The target is the DUF3194 domain-containing protein from Halobacteria.

Target sequence: MPTDDEVVATASEAAEGMIFSRYKRSAVRDLDITVGFEDGILDIDIYLNPPDDADPDPEAVVEEAIQAAESAVDELFADE

Starting antibody Fv, numbered sequentially along each chain: VH: QVQLQESGPGLVKPSETLSLTCTVSGFSIDFFASHWVRQAPGKGLEWLGVILSDGTSDYNTPFTSRLTISVDTSKNQFSLKLSSVTAADTAVYYCARQFSTYFDHWGQGTLVTVSS VL: EIVLTQSPDFQSVTPKEKVTITCRASQSVGFNLHWYQQKPDQSPKLLIKHASTSASGIPSRFSGSGSGTDFTLTINSLEAEDAATYYCQQHDDLPVTFGQGTKLEIK

Every structure and outcome here is a computed prediction, and nothing has been measured.

The first candidate combines heavy-chain F99L with light-chain H91F, and its predicted affinity is higher. The smaller leucine keeps target E13 and A14 but gives up T10 and A72. Heavy-chain F32 takes over A72, and heavy-chain S100 gains a backbone hydrogen bond to target E13, suggesting that CDR-H3 settles more snugly. Light-chain residue 91 only grazes the target in either form. Neither mutation can be credited alone, and both enter the working design.

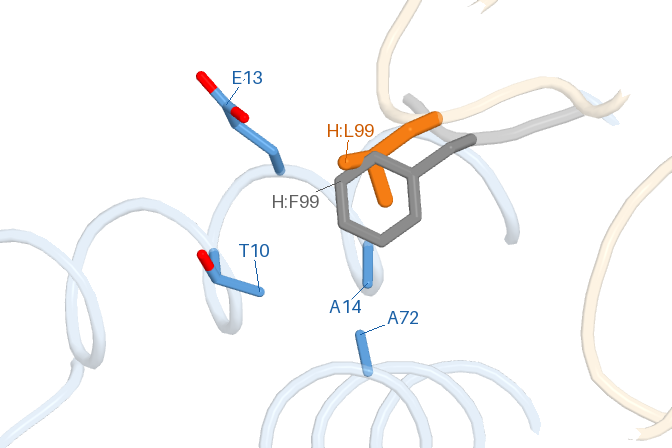
Heavy-chain F99L near target T10, E13, A14 and A72, with the old side chain gray, the new one orange and target residues blue. Each close-up shows one of several predicted models, with close polar atoms joined by dashes; the description keeps to bonds found in a majority of the models.

Heavy-chain L52Y with S100E leaves predicted affinity about the same. The tyrosine lies against target S21 and K24 instead of S21 and R22. The glutamate loses the serine's hydrogen bonds and rests against target F20 and the like-charged E16. The antibody shifts, breaking the salt bridge from heavy-chain D54 to target R22 while forming other contacts that may compensate. Neither mutation is kept.

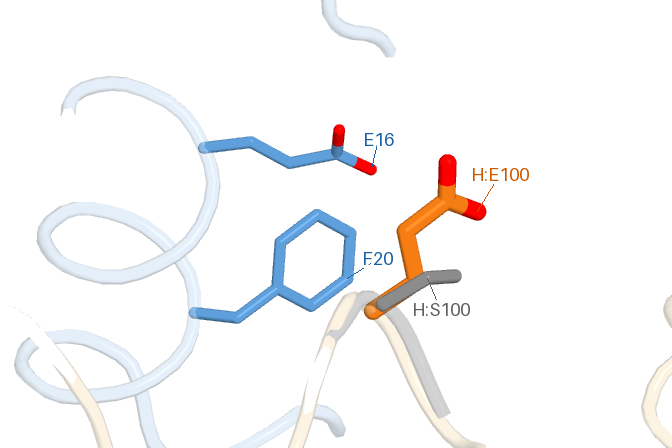
Heavy-chain S100E near target E16 and F20, with the old binder laid onto the new pose.

Heavy-chain F27K is predicted to diminish binding. The phenylalanine only brushes target E75, whereas the lysine lies against it and hydrogen-bonds to the backbone of target S71. Heavy-chain F32, however, loses target A72. That nonpolar contact may be worth more than the new polar ones, and F27 stays.

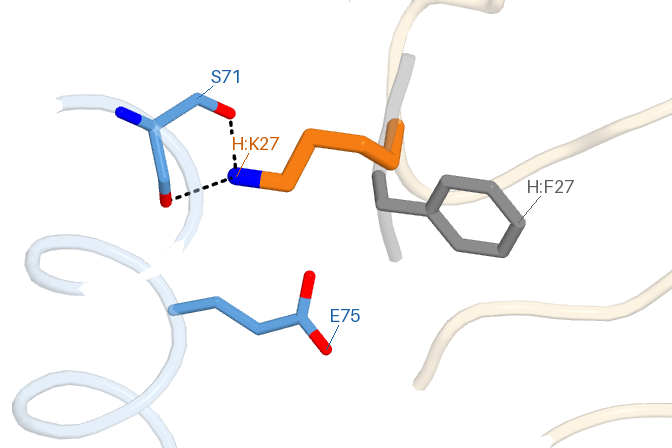
Heavy-chain F27K beside target S71 and E75.

With heavy-chain F31I, predicted affinity is far lower. In the working design, this CDR-H1 ring covers Q67, A68 and S71 on a target helix. A shorter, branched side chain plausibly cannot span that surface, but the candidate has no reliably modelled position, so its contacts are unknown. F31 is retained.

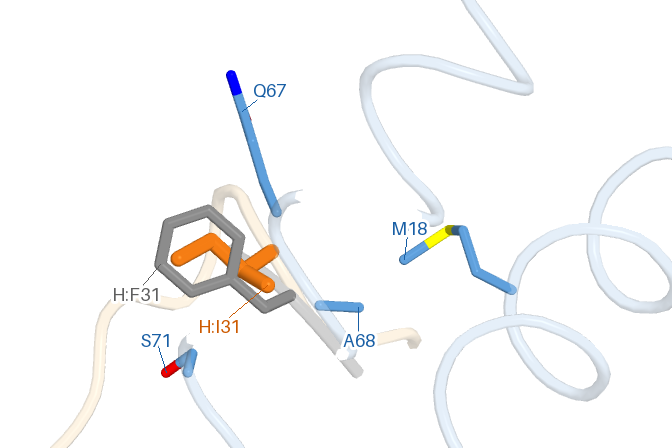
Heavy-chain F31I with target M18, Q67, A68 and S71.

Pairing heavy-chain L99F with S100D lowers predicted affinity. The phenylalanine regains target T10 and A72, but the aspartate loses the serine's hydrogen bonds and brings negative charge close to target E13 and E16. Heavy-chain Y102 also stops packing against E13. Repulsion, the bulkier ring or both could be responsible, and the pair is dropped.

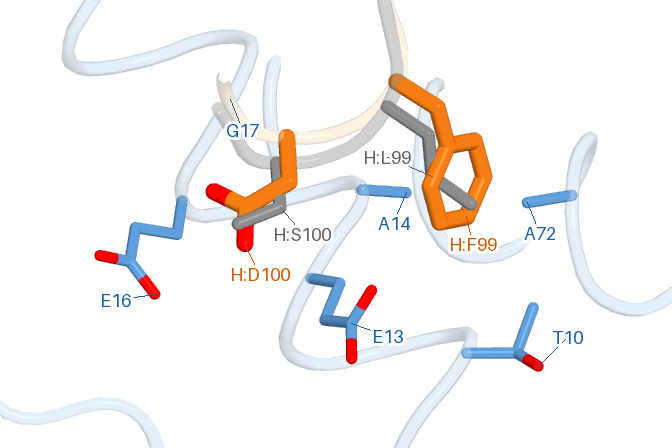
Heavy-chain L99F and S100D among target T10, E13, A14, E16, G17 and A72.

Heavy-chain T56Q and T101L together are predicted to boost binding greatly. Each threonine hardly reaches the target. The longer glutamine hydrogen-bonds to target R22 and the backbone of S21, while the leucine rests against target R25, whose side chain offers a hydrocarbon stretch as well as a charge. Added reach probably explains the gain, though each mutation's share is unknown. Both join the working design.

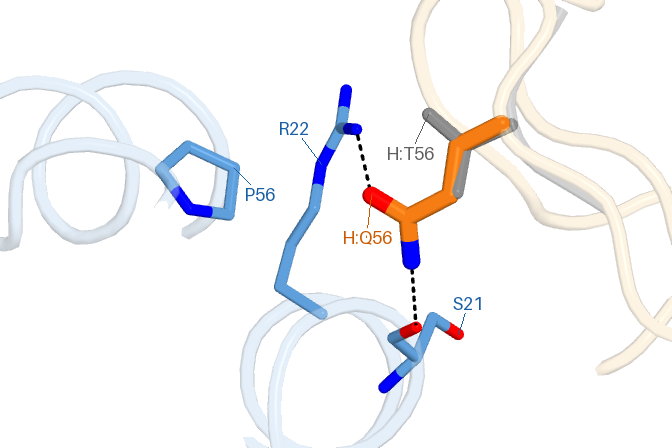
Heavy-chain T56Q near target S21, R22 and P56.

Light-chain F91I makes little difference to predicted affinity. The ring merely skims target R25, and the isoleucine has no lasting target contact, although neighboring light-chain D92 now nestles against R25. Position 91 seems peripheral, and the working design keeps phenylalanine.

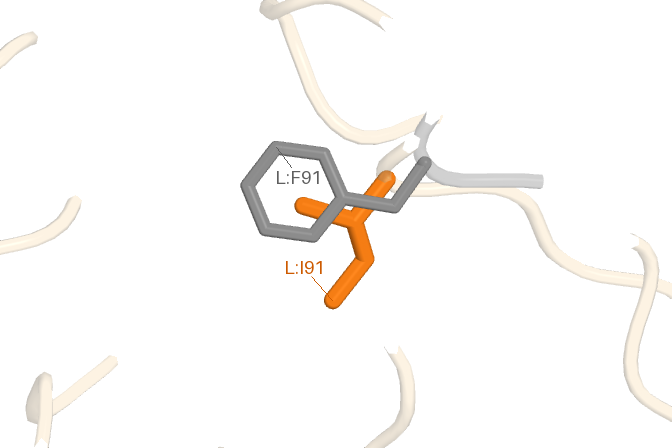
Light-chain F91I, with no target residue close enough to be drawn.

The candidate carrying heavy-chain S53H has higher predicted affinity. The serine makes no stable contact, while the histidine hydrogen-bonds to target R22 and E64. Its ring reaches farther and can both donate and accept hydrogen bonds, which likely suits a site where a base lies near an acid. This gain belongs to a single mutation, and it is carried forward.

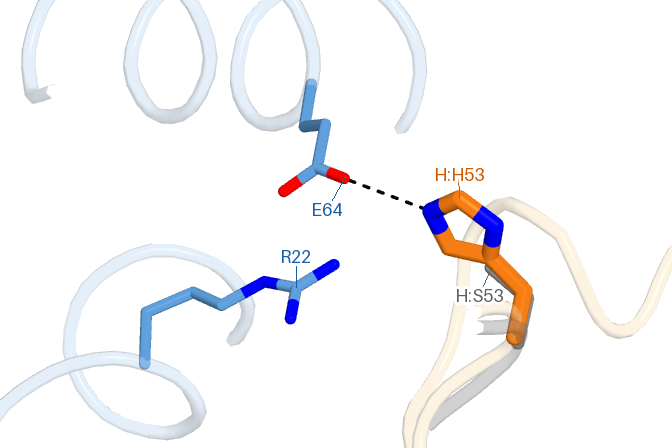
Heavy-chain S53H with target R22 and E64.

Heavy-chain D54E plus Y102V is predicted to diminish binding sharply. In the working design, the aspartate forms a salt bridge with target R22, and the tyrosine both leans on and hydrogen-bonds to target E13. A longer acid might fit poorly, and valine has no hydroxyl, but the modelled complex is too uncertain to show what is lost. Both mutations are discarded.

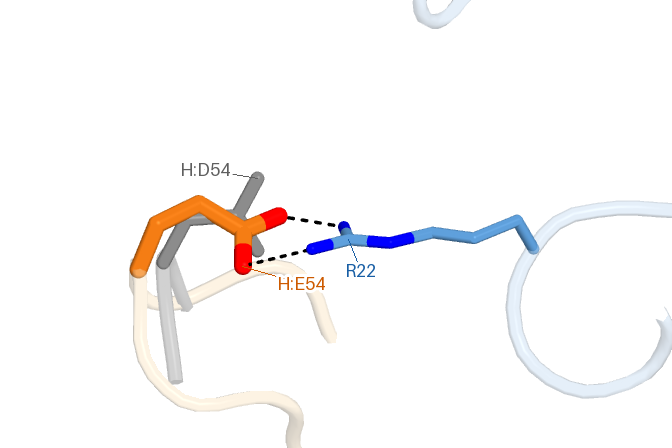
Heavy-chain D54E beside target R22.

With heavy-chain S100G and light-chain N32S, predicted affinity is essentially unchanged. The glycine gives up hydrogen bonds to target E13 and E16, and the light-chain serine loses a faint contact with target R25. Packing also lapses between heavy-chain F31 and target A68, and between heavy-chain L101 and R25. The contacts do not explain why these losses cost so little. The working design stays as it is.

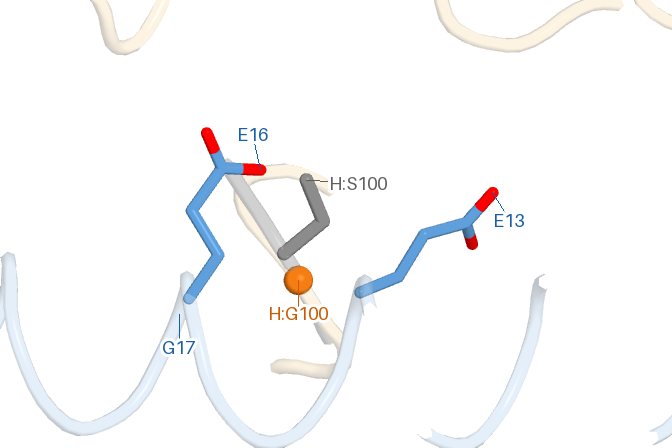
Heavy-chain S100G near target E13, E16 and G17.

Heavy-chain D54G makes predicted affinity much lower. The salt bridge to target R22 disappears, and neighboring heavy-chain H53 trades its hydrogen bonds with target R22 and E64 for one from its own backbone to R22. The aspartate therefore appears both to supply a complementary charge and to organize CDR-H2, which flexible glycine may fail to do. D54 remains.

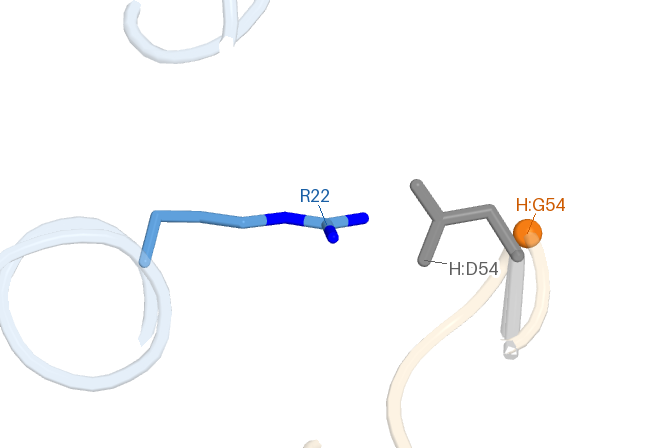
Heavy-chain D54G beside target R22.

Combining heavy-chain L52Q and R97Y is predicted to diminish binding severely. The glutamine still touches target R22 and hydrogen-bonds to S21, where the leucine only packed. The tyrosine offers no replacement for the arginine's salt bridge with target E75, and heavy-chain H53, Q56 and Q98 lose hydrogen bonds to target R22 or S21. Either the missing charge pair or the disturbed network could dominate, and neither mutation is adopted.

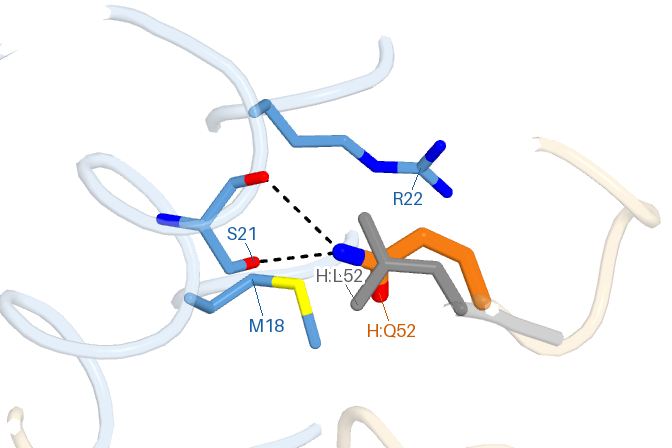
Heavy-chain L52Q with target M18, S21 and R22.

For heavy-chain F31V with S100P, predicted affinity is far lower. The valine holds target A68 but lets go of Q67 and S71. Proline, which has neither a hydroxyl nor a backbone NH, loses the hydrogen bonds to target E13 and E16, and contacts rearrange elsewhere. The effects cannot be separated, though the result agrees with F31I in suggesting that position 31 needs its ring. The candidate is set aside.

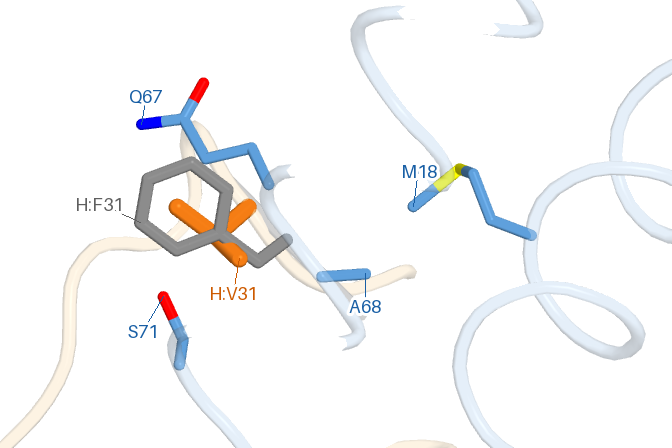
Heavy-chain F31V with target M18, Q67, A68 and S71.

Heavy-chain G26I and R97K give lower predicted affinity. The isoleucine finds no partner, while the lysine preserves the salt bridge to target E75. The cost may be indirect: heavy-chain F31 loses target A68, heavy-chain F32 loses target S71 and A72, and acidic heavy-chain D104 ends up near E75. Keeping a charge pair does not guarantee keeping its surroundings, and both mutations are left out.

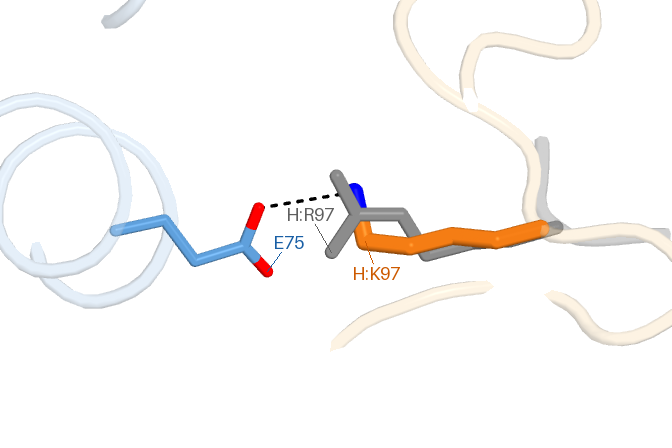
Heavy-chain R97K beside target E75.

Heavy-chain Q98E alongside light-chain N32S is predicted to diminish binding. The glutamate loses the glutamine's hydrogen bond to target S21, and heavy-chain S100 loses its bonds to target E13 and E16. N32S removes only a glancing contact with target R25 and is tolerated in an earlier pairing, so the new acid is the likelier cause. Neither is carried forward.

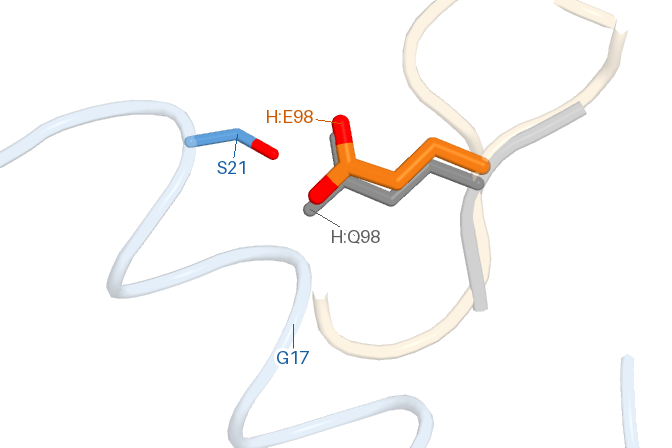
Heavy-chain Q98E near target G17 and S21.

When heavy-chain F32Y accompanies light-chain D92E, predicted affinity holds about level. The tyrosine exchanges packing against target S71 and A72 for a hydrogen bond to E75, apparently an even trade. The longer light-chain acid maintains the salt bridge with target R25. The working design is unchanged.

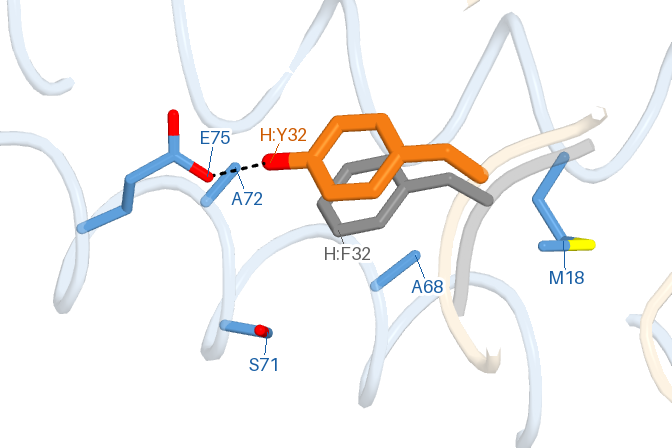
Heavy-chain F32Y among target M18, A68, S71, A72 and E75.

Heavy-chain F32Y with light-chain N32S has no clear effect on predicted affinity. The tyrosine again swaps target S71 and A72 for a hydrogen bond to E75, and the serine drops the marginal contact with target R25. This supports the view that either ring serves at heavy-chain position 32. Neither mutation is kept.

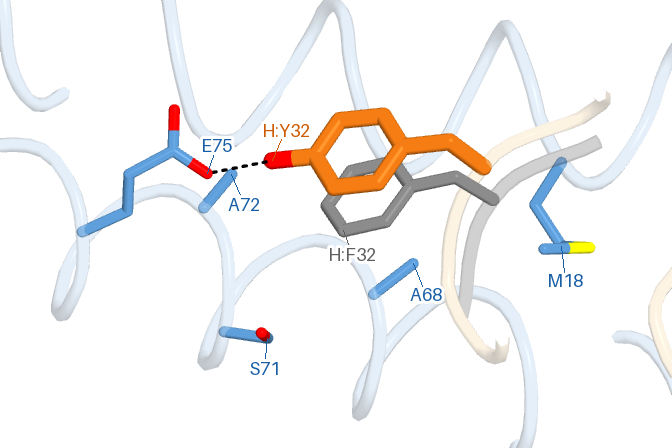
Heavy-chain F32Y, from its pairing with light-chain N32S, near target M18, A68, S71, A72 and E75.

The best design overall carries heavy-chain S53H, T56Q, F99L and T101L with light-chain H91F, and its predicted affinity is far higher than that of the starting design. Its interface is modelled with confidence.

Final sequence: VH: QVQLQESGPGLVKPSETLSLTCTVSGFSIDFFASHWVRQAPGKGLEWLGVILHDGQSDYNTPFTSRLTISVDTSKNQFSLKLSSVTAADTAVYYCARQLSLYFDHWGQGTLVTVSS VL: EIVLTQSPDFQSVTPKEKVTITCRASQSVGFNLHWYQQKPDQSPKLLIKHASTSASGIPSRFSGSGSGTDFTLTINSLEAEDAATYYCQQFDDLPVTFGQGTKLEIK

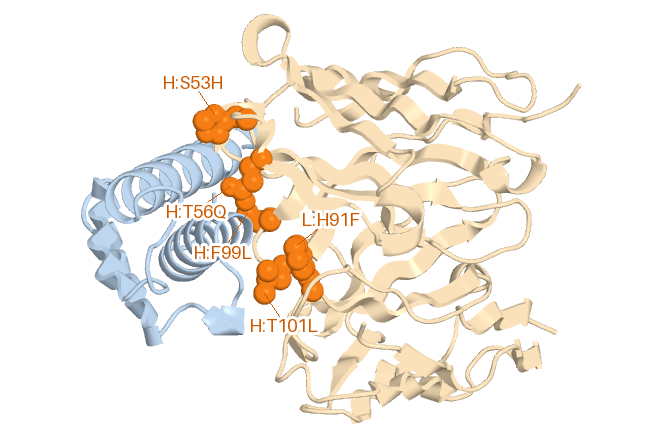
The whole final complex, with the target pale blue, the binder pale orange and side chains that differ from the start as orange spheres.

Against this target, the predictions favor a polar network around target S21, R22 and E64. Heavy-chain D54 supplies the negative charge, while heavy-chain H53, Q56 and Q98 provide side chains long enough to hydrogen-bond. Along the target helix from Q67 to E75, they favor phenylalanine at heavy-chain 31, an aromatic ring at 32 and arginine at 97. Leucines at heavy-chain 99 and 101, each introduced with another mutation, suit target E13 and A14 and target R25 respectively. An acid at light-chain 92 also pairs with R25, while heavy-chain S100 and Y102 and light-chain K49 and H50 give E13 polar partners.

The predictions argue against branched aliphatic residues at heavy-chain 31, lysine at 27 and glycine at 54. Less certainly, because the evidence comes from paired mutations, they disfavor replacing heavy-chain R97, or placing glutamate at heavy-chain 98 or aspartate or proline at 100. New hydrogen bonds look most useful when they leave the existing packing and salt bridges intact.